Q: The target is a DUF1496 domain-containing protein from Methylobacterium: MRLALPLLAALTVAALSRPAGAETIVNERFGCHTQEVTDRLFKLVMAGEEEAFGQLLKVSLASGECRSWKLGEEVRLENRTMTYGCIALKDSQDRCYWTPLSAIEKAN

The starting binder is a nanobody, numbered sequentially: EVQLVESGGGLVQPGRSLTLSCAASGFTLSDRFVGWYRQAPGKQRELVAAIIDGSTNYADSVKGRFTISRDNAKNSIYLQMNSLRPEDTALYYCAARVLNLNKYYWGQGTQVTVSS

Structure prediction before any mutation:
């Protein structure tokens, strides 16, 4: 009878390779499922529209339309424009959030 | 503890220049929405200039005369004010916002007075 017990059941404690498009949050930003919501928030803050920005951000965070990114979070990049990347936590099945690319790239 | 400290204000004659400085401690300016605001007596506070990610914005009344800049090594931002006018007289504040919340941190302000 052949030896049929491969040691493939030996647990691999080695970290798995990150998925293609893996990135790390290097600047804290917000991102939203709808690119237009992200763009509106960014335009409001740059125009100094403090109350309108705060109201839209609060509602969007509460509904789950937007989220905040924290420094060091590991994310996957699913798609991008010149300005935004659609990112999600690397190990989640979440819909991605359109986020300023500066979240994963250093600002000038 | 987050602190913003403005400096460089003073009394200047019309047409002259002044540079304001804002130094931050307790957080990093380079990854925030940061701006200069001003408030003249009896008026509402207004945004003068803002910077994030290399993008800038200016109030129409100061475009072409004022320039915002950032020095990441000194954790500071600056406002170069050229061709000053009496209507630029105000208390000038540096502000930084927590991007994920509608919360600002403000300095105490530095007075700019433009008069003969």
């Amino acid at each position: 009878m052949r030896l049929a017990l491969p040691l493939l059941a030996a647990l691999t404690v080695a970290a798995l390779s990150r998925p293609a498009g893996a990135e790390t949050i290097v600047n804290e930003r917000f991102g939203c499922h709808t690119q237009e919501v992200t763009d509106r928030l960014f335009k409001l803050v740059m125009a100094g529209e403090e109350e309108a920005f705060g109201q839209l951000l609060k509602v969007s965070l509460a509904s789950g339309e937007c989220r905040s990114w924290k420094l060091g979070e590991e994310v996957r990049l699913e798609n991008r424009t010149m300005t935004y990347g659609c990112i999600a936590l690397k190990d989640s099945q979440d819909r991605c959030y359109w986020t300023p690319l500066s979240a994963i790239e250093k600002a000038n | 503890e987050v602190q913003l400290v403005e400096s460089g204000g003073g009394l200047v004659q019309p047409g002259r220049s002044l540079t304001l400085s804002c130094a931050a401690s307790g957080f990093t300016l380079s990854d925030r929405f940061v701006g200069w605001y001003r408030q003249a007596p009896g008026k509402q506070r207004e945004l003068v200039a803002a910077i994030i990610d290399g993008s800038t914005n200016y109030a129409d009344s100061v475009k072409g005369r004022f320039t915002i800049s950032r020095d990441n090594a000194k954790n500071s931002i600056y406002l170069q004010m050229n061709s000053l006018r009496p209507e630029d007289t105000a208390l000038y504040y540096c502000a930084a916002r927590v991007l994920n919340l509608n919360k600002y941190y403000w300095g105490q302000g530095t007075q700019v007075t433009v008069s003969s």

A: All structures and binding effects here are computed, and would need experiments to confirm them.

Q: Binder Leu99, in CDR3, rests against target Phe30. Is glycine in its place likely to gain or lose affinity?

A: Likely neither; predicted affinity holds, and the parent sequence stays. Gly99 only grazes target Glu28, but binder Asn102 gains a hydrogen bond to target Glu50's backbone, perhaps compensating.

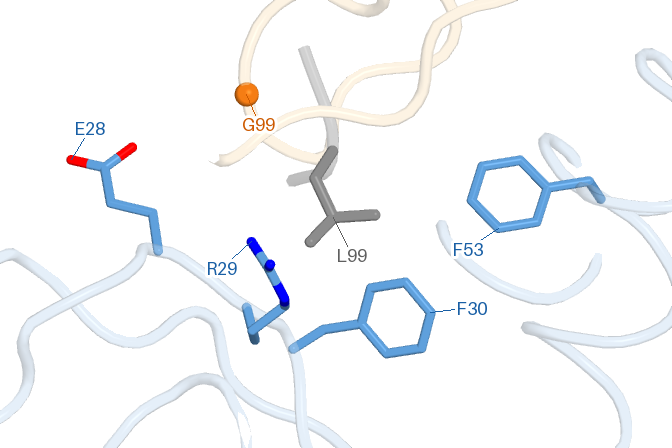
Glycine (orange) in place of Leu99 (gray), with target Glu28, Arg29, Phe30 and Phe53 (blue). Dashes in these pictures mark polar contacts in a single prediction; the text follows the consensus of the predictions, so the two can differ.

Q: Binder Asp53, in CDR2, forms a salt bridge with target Arg29 and a hydrogen bond with target Ser102. Does serine there help, hurt, or neither?

A: It hurts predicted binding greatly. No reliable pose emerges; serine presumably lacks the charge and reach for those partners.

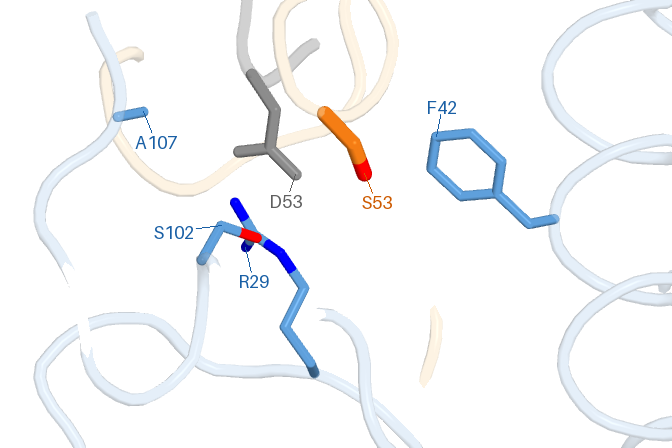
Serine in place of Asp53, overlaid on the parent pose, with target Arg29 and Ser102.

Q: Binder Asp31 touches target Asn27 and hydrogen-bonds through its backbone to Arg29; binder Ile52 touches target Arg29, Phe42 and Met46. Would binding be better or worse with glycine and glutamine, respectively?

A: Predicted binding is similar, so neither is kept. Gly31 retains the backbone bond, which needs no side chain, while Gln52 touches only Phe42.

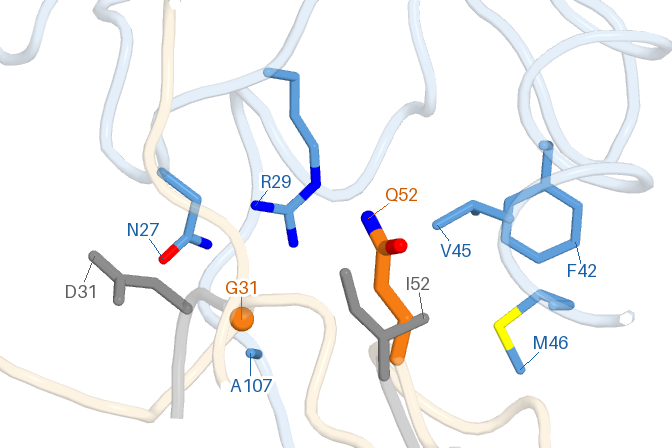
Glycine and glutamine in place of Asp31 and Ile52, with target Asn27, Arg29 and Phe42.

Q: Is glutamate in place of Ile52, alone, likely to gain or lose affinity?

A: It is predicted to lose affinity, and the pose is uncertain. A charge probably sits poorly beside the target's hydrophobic Phe42 and Met46.

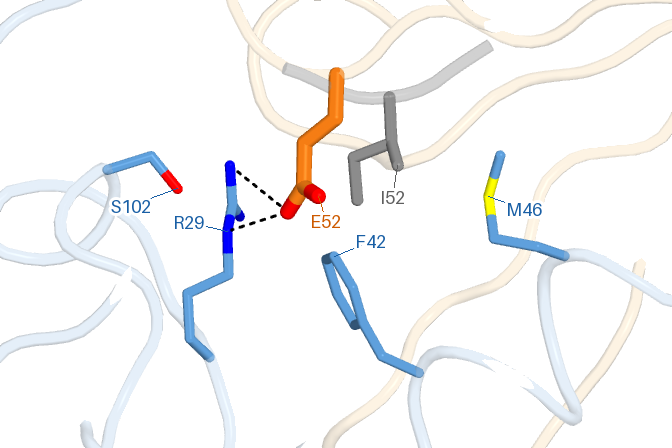
Glutamate in place of Ile52, with target Arg29, Phe42 and Met46.

Q: Rate alanine in place of Leu99 with serine in place of Asn100. The originals touch target Phe30 and Ser68, respectively.

A: The pair hurts modelled binding. With no dependable pose, the cause is unclear, especially as glycine is tolerated at 99.

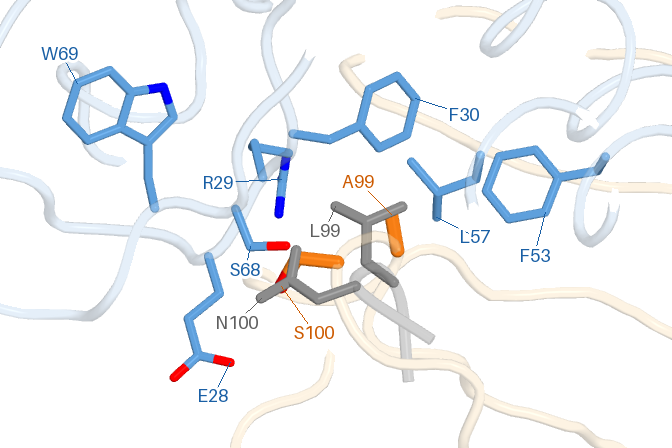
Alanine and serine in place of Leu99 and Asn100, with target Phe30 and Ser68.

Q: Would binding be better or worse with proline in place of Asp53, the partner of target Arg29?

A: Far worse, by prediction, with no settled pose. Like serine, proline removes the carboxylate, which suggests that this group matters.

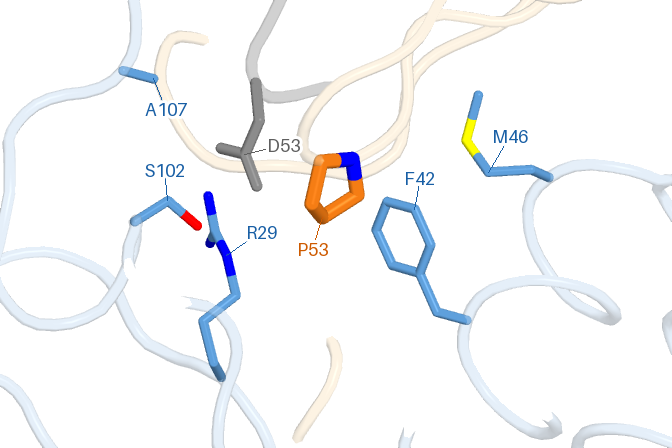
Proline in place of Asp53, overlaid on the parent pose, with target Arg29 and Ser102.

Q: Assess threonine in place of Asp31, beside target Asn27, with aspartate in place of Asn57, which touches target Met46 and hydrogen-bonds to its backbone.

A: A large affinity loss is expected, and the binder cannot be placed reliably. Aspartate lacks asparagine's hydrogen-bond donor, a plausible cause, though threonine may contribute.

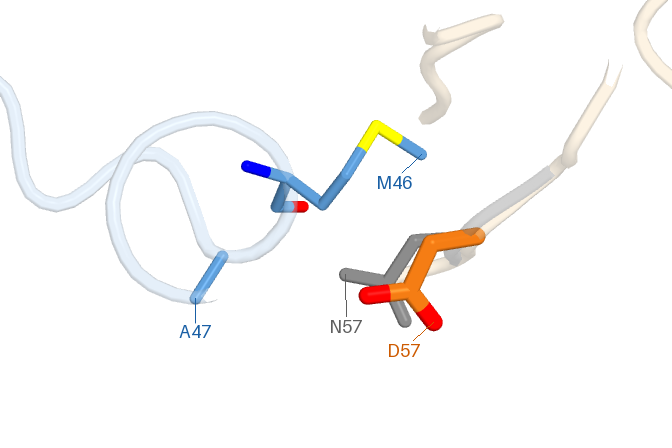
Aspartate in place of Asn57, overlaid on the parent pose, with target Met46 and Ala47.

Q: Rate threonine in place of Ile52, on the target's Phe42 patch, with lysine in place of Leu101, which has no steady contact.

A: Neutral in the prediction, so the parent sequence stands. Thr52 keeps target Phe42 and Met46, perhaps through its methyl group, and Lys101 merely brushes target Phe53 and Leu57.

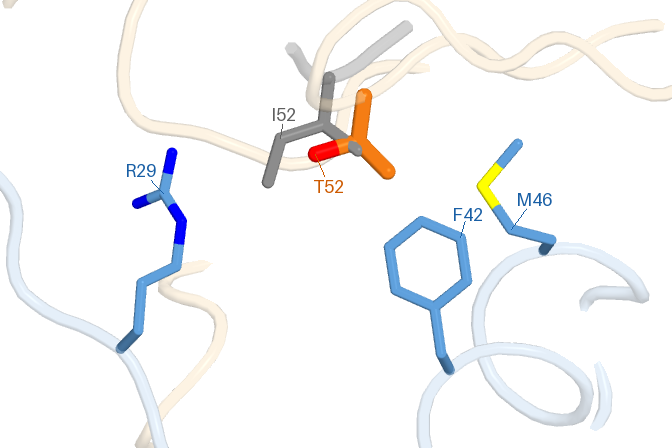
Threonine in place of Ile52, with target Arg29, Phe42 and Met46.

Q: Would binding be better or worse with leucine in place of that Ile52, plus isoleucine in place of Asn100, which touches target Ser68?

A: Better, as modelled, and this becomes the parent sequence. Leu52 keeps target Phe42 and Met46 but leaves Arg29, while Ile100 reaches target Arg29, Phe30 and Ser68. Improved hydrophobic fit at either position could be responsible.

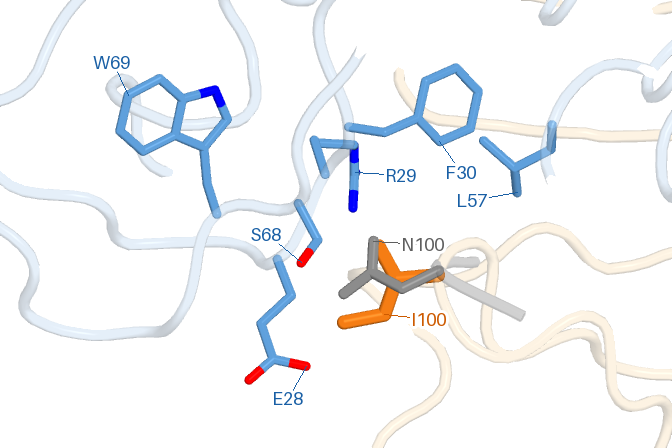
Isoleucine in place of Asn100, with target Arg29, Phe30 and Ser68.

Q: Given those contacts, is serine in place of Ile100 likely to gain or lose affinity?

A: Computed affinity holds, and isoleucine stays. Ser100 makes only glancing contacts; among other shifts, binder Arg97 gains a salt bridge to target Glu50. Isoleucine's packing therefore seems dispensable.

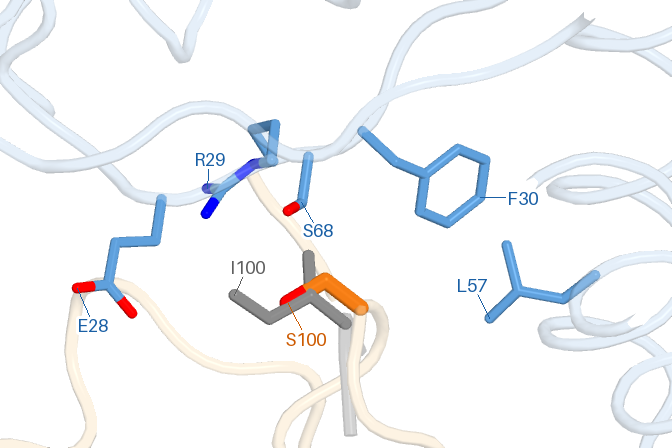
Serine in place of Ile100, with target Phe30, Leu57 and Ser68.

Q: Rate methionine in place of Asn57, bonded to target Met46, with tyrosine in place of Ile100, against target Phe30.

A: They hurt predicted binding badly, leaving no trustworthy pose. Methionine cannot supply asparagine's hydrogen bond, and tyrosine may be too bulky; the effects cannot be separated.

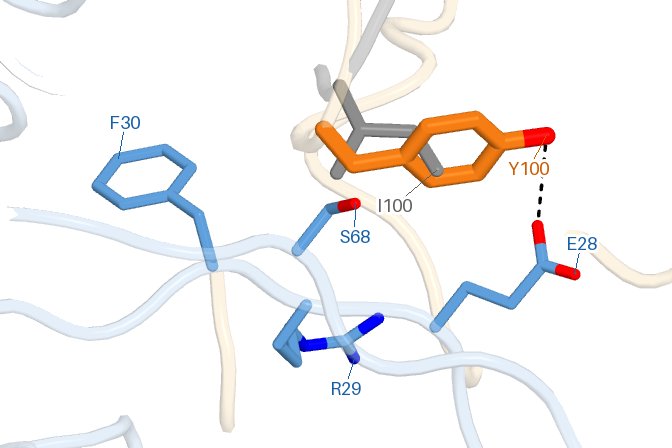
Tyrosine in place of Ile100, with target Arg29, Phe30 and Ser68.

Q: Binder Phe33, in CDR1, lies against target Val45 and Met46. Would binding be better or worse with tyrosine there and isoleucine in place of the hydrogen-bonding Asn57?

A: Much worse, the prediction says, with no clear pose. Losing Asn57 is again a suspect, although tyrosine's added hydroxyl could also interfere.

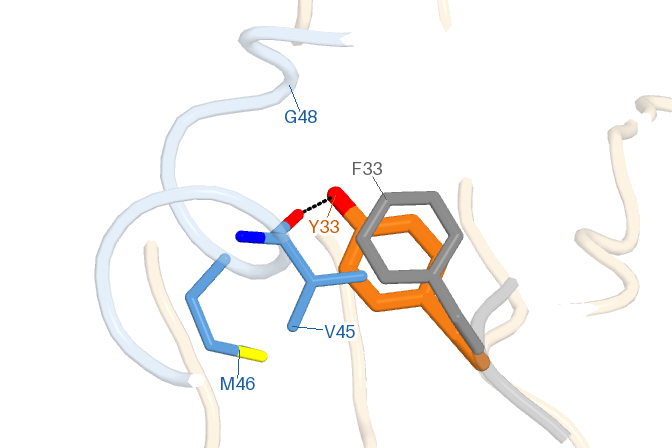
Tyrosine in place of Phe33, with target Val45, Met46 and Gly48.

Q: Assess asparagine in place of Leu52, which contacts target Phe42 and Met46.

A: It is expected to lose affinity. Asn52 keeps only Met46, and binder Tyr37 and Tyr104 lose contact with target Glu50. A short polar amide probably covers the hydrophobic patch poorly.

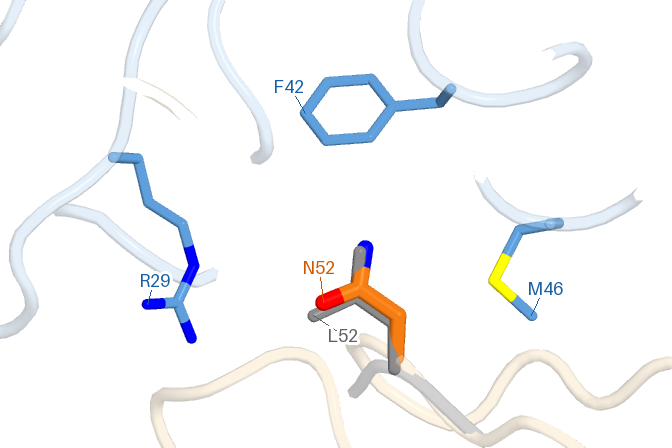
Asparagine in place of Leu52, with target Phe42 and Met46.

Q: Rate arginine in place of that same Leu52, with methionine in place of Arg97, which leans on target Phe53.

A: They hurt computed binding severely, and no convincing pose remains. Arg52 would bring bulk and positive charge near target Arg29, but Met97 may share the blame.

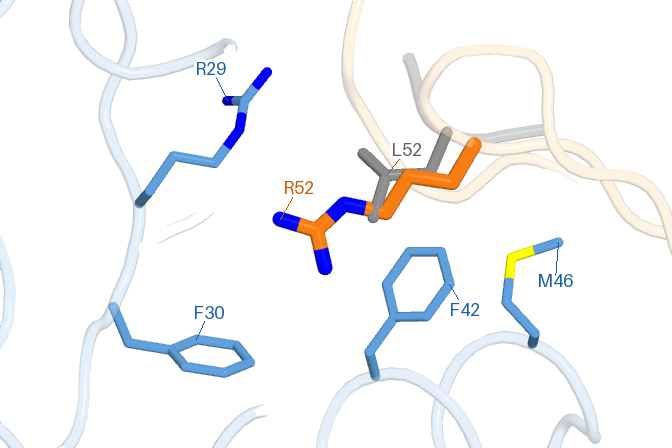
Arginine in place of Leu52, with target Arg29, Phe42 and Met46.

Q: Binder Asp31 touches target Asn27, and binder Tyr104 touches target Glu50. Would binding be better or worse with asparagine and aspartate, respectively?

A: Neither; predicted binding is similar, and the parent sequence stays. Asn31 adds a hydrogen bond to Asn27, while Asp104 puts a like charge near Glu50, so the effects may cancel.

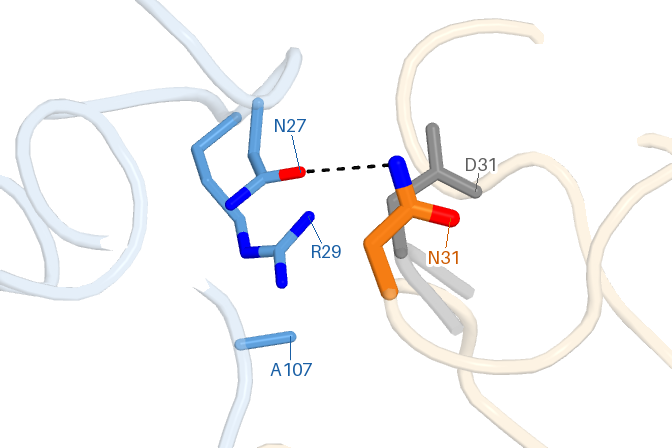
Asparagine in place of Asp31, with target Asn27 and Arg29.

Q: Is isoleucine in place of Phe33, against target Val45 and Met46, likely to gain or lose affinity?

A: A gain is predicted, and the change is carried forward. Ile33 keeps both contacts, and binder Arg97 now lies against target Val45 and Glu50. The backbone bond to target Arg29 passes from binder Asp31 to Ser30, and binder Tyr37 loses its bond to Glu50. The smaller side chain may let the surfaces settle together differently.

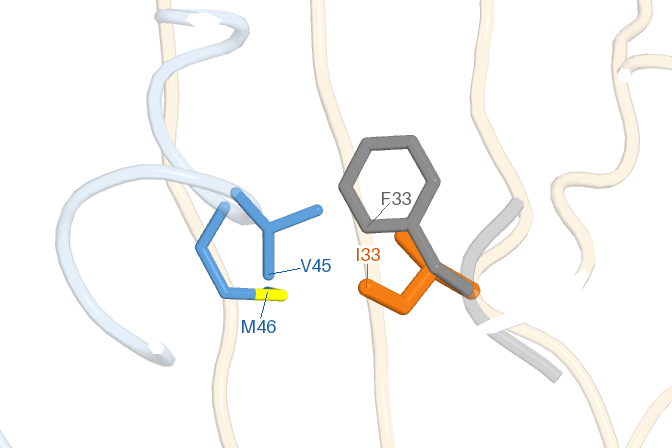
Isoleucine in place of Phe33, with target Val45 and Met46.

Q: Rate lysine in place of that Ile33, with glutamine in place of Arg97, which touches target Val45 and Phe53 and forms a salt bridge with Glu50.

A: The pair helps predicted binding, and both are kept. Lys33 rests on Val45 and hydrogen-bonds to its backbone, Gln97 only skims Val45 and Phe53, and binder Leu99 reaches Val45 too. The new bond and packing may outweigh the lost salt bridge, but neither change can be credited alone.

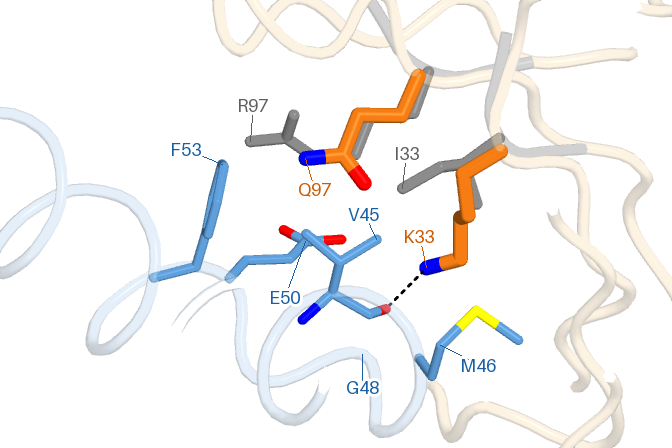
Lysine and glutamine in place of Ile33 and Arg97, with target Val45, Glu50 and Phe53.

Q: Which design is best overall?

A: The one carrying Lys33, Leu52, Gln97 and Ile100: EVQLVESGGGLVQPGRSLTLSCAASGFTLSDRKVGWYRQAPGKQRELVAAILDGSTNYADSVKGRFTISRDNAKNSIYLQMNSLRPEDTALYYCAAQVLILNKYYWGQGTQVTVSS

Its predicted binding is far better than the starting binder's, with moderate confidence in the modelled interface.

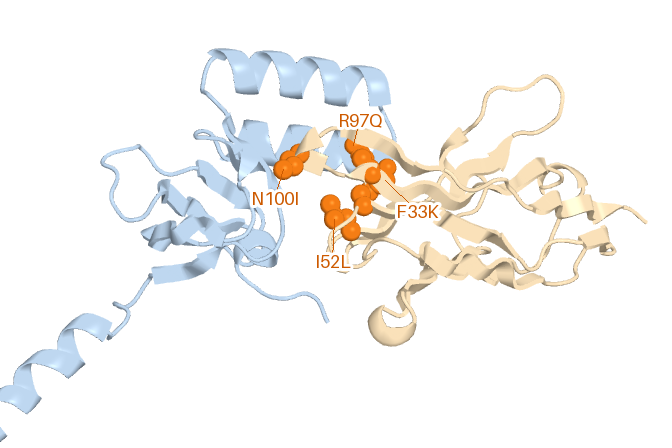
The final complex, with the target pale blue, the binder pale orange and changed side chains as orange spheres.

Q: What does this target want from a binder?

A: The predictions favor keeping two polar anchors in CDR2: Asp53, facing target Arg29 and Ser102, and Asn57, bonded to target Met46's backbone. Every variant lacking either fares far worse, although Asn57 is only ever replaced alongside another change.

They favor leucine at binder position 52, covering target Phe42 and Met46; glutamine and threonine are tolerated in paired changes. At binder position 33, against target Val45, isoleucine beats phenylalanine, and lysine paired with Gln97 does better still. Binder Leu99 and Ile100 add hydrophobic contact around target Arg29 and Phe30, yet each can shrink individually at little predicted cost.

The predictions argue against removing either anchor, and against asparagine or a charged side chain at binder position 52.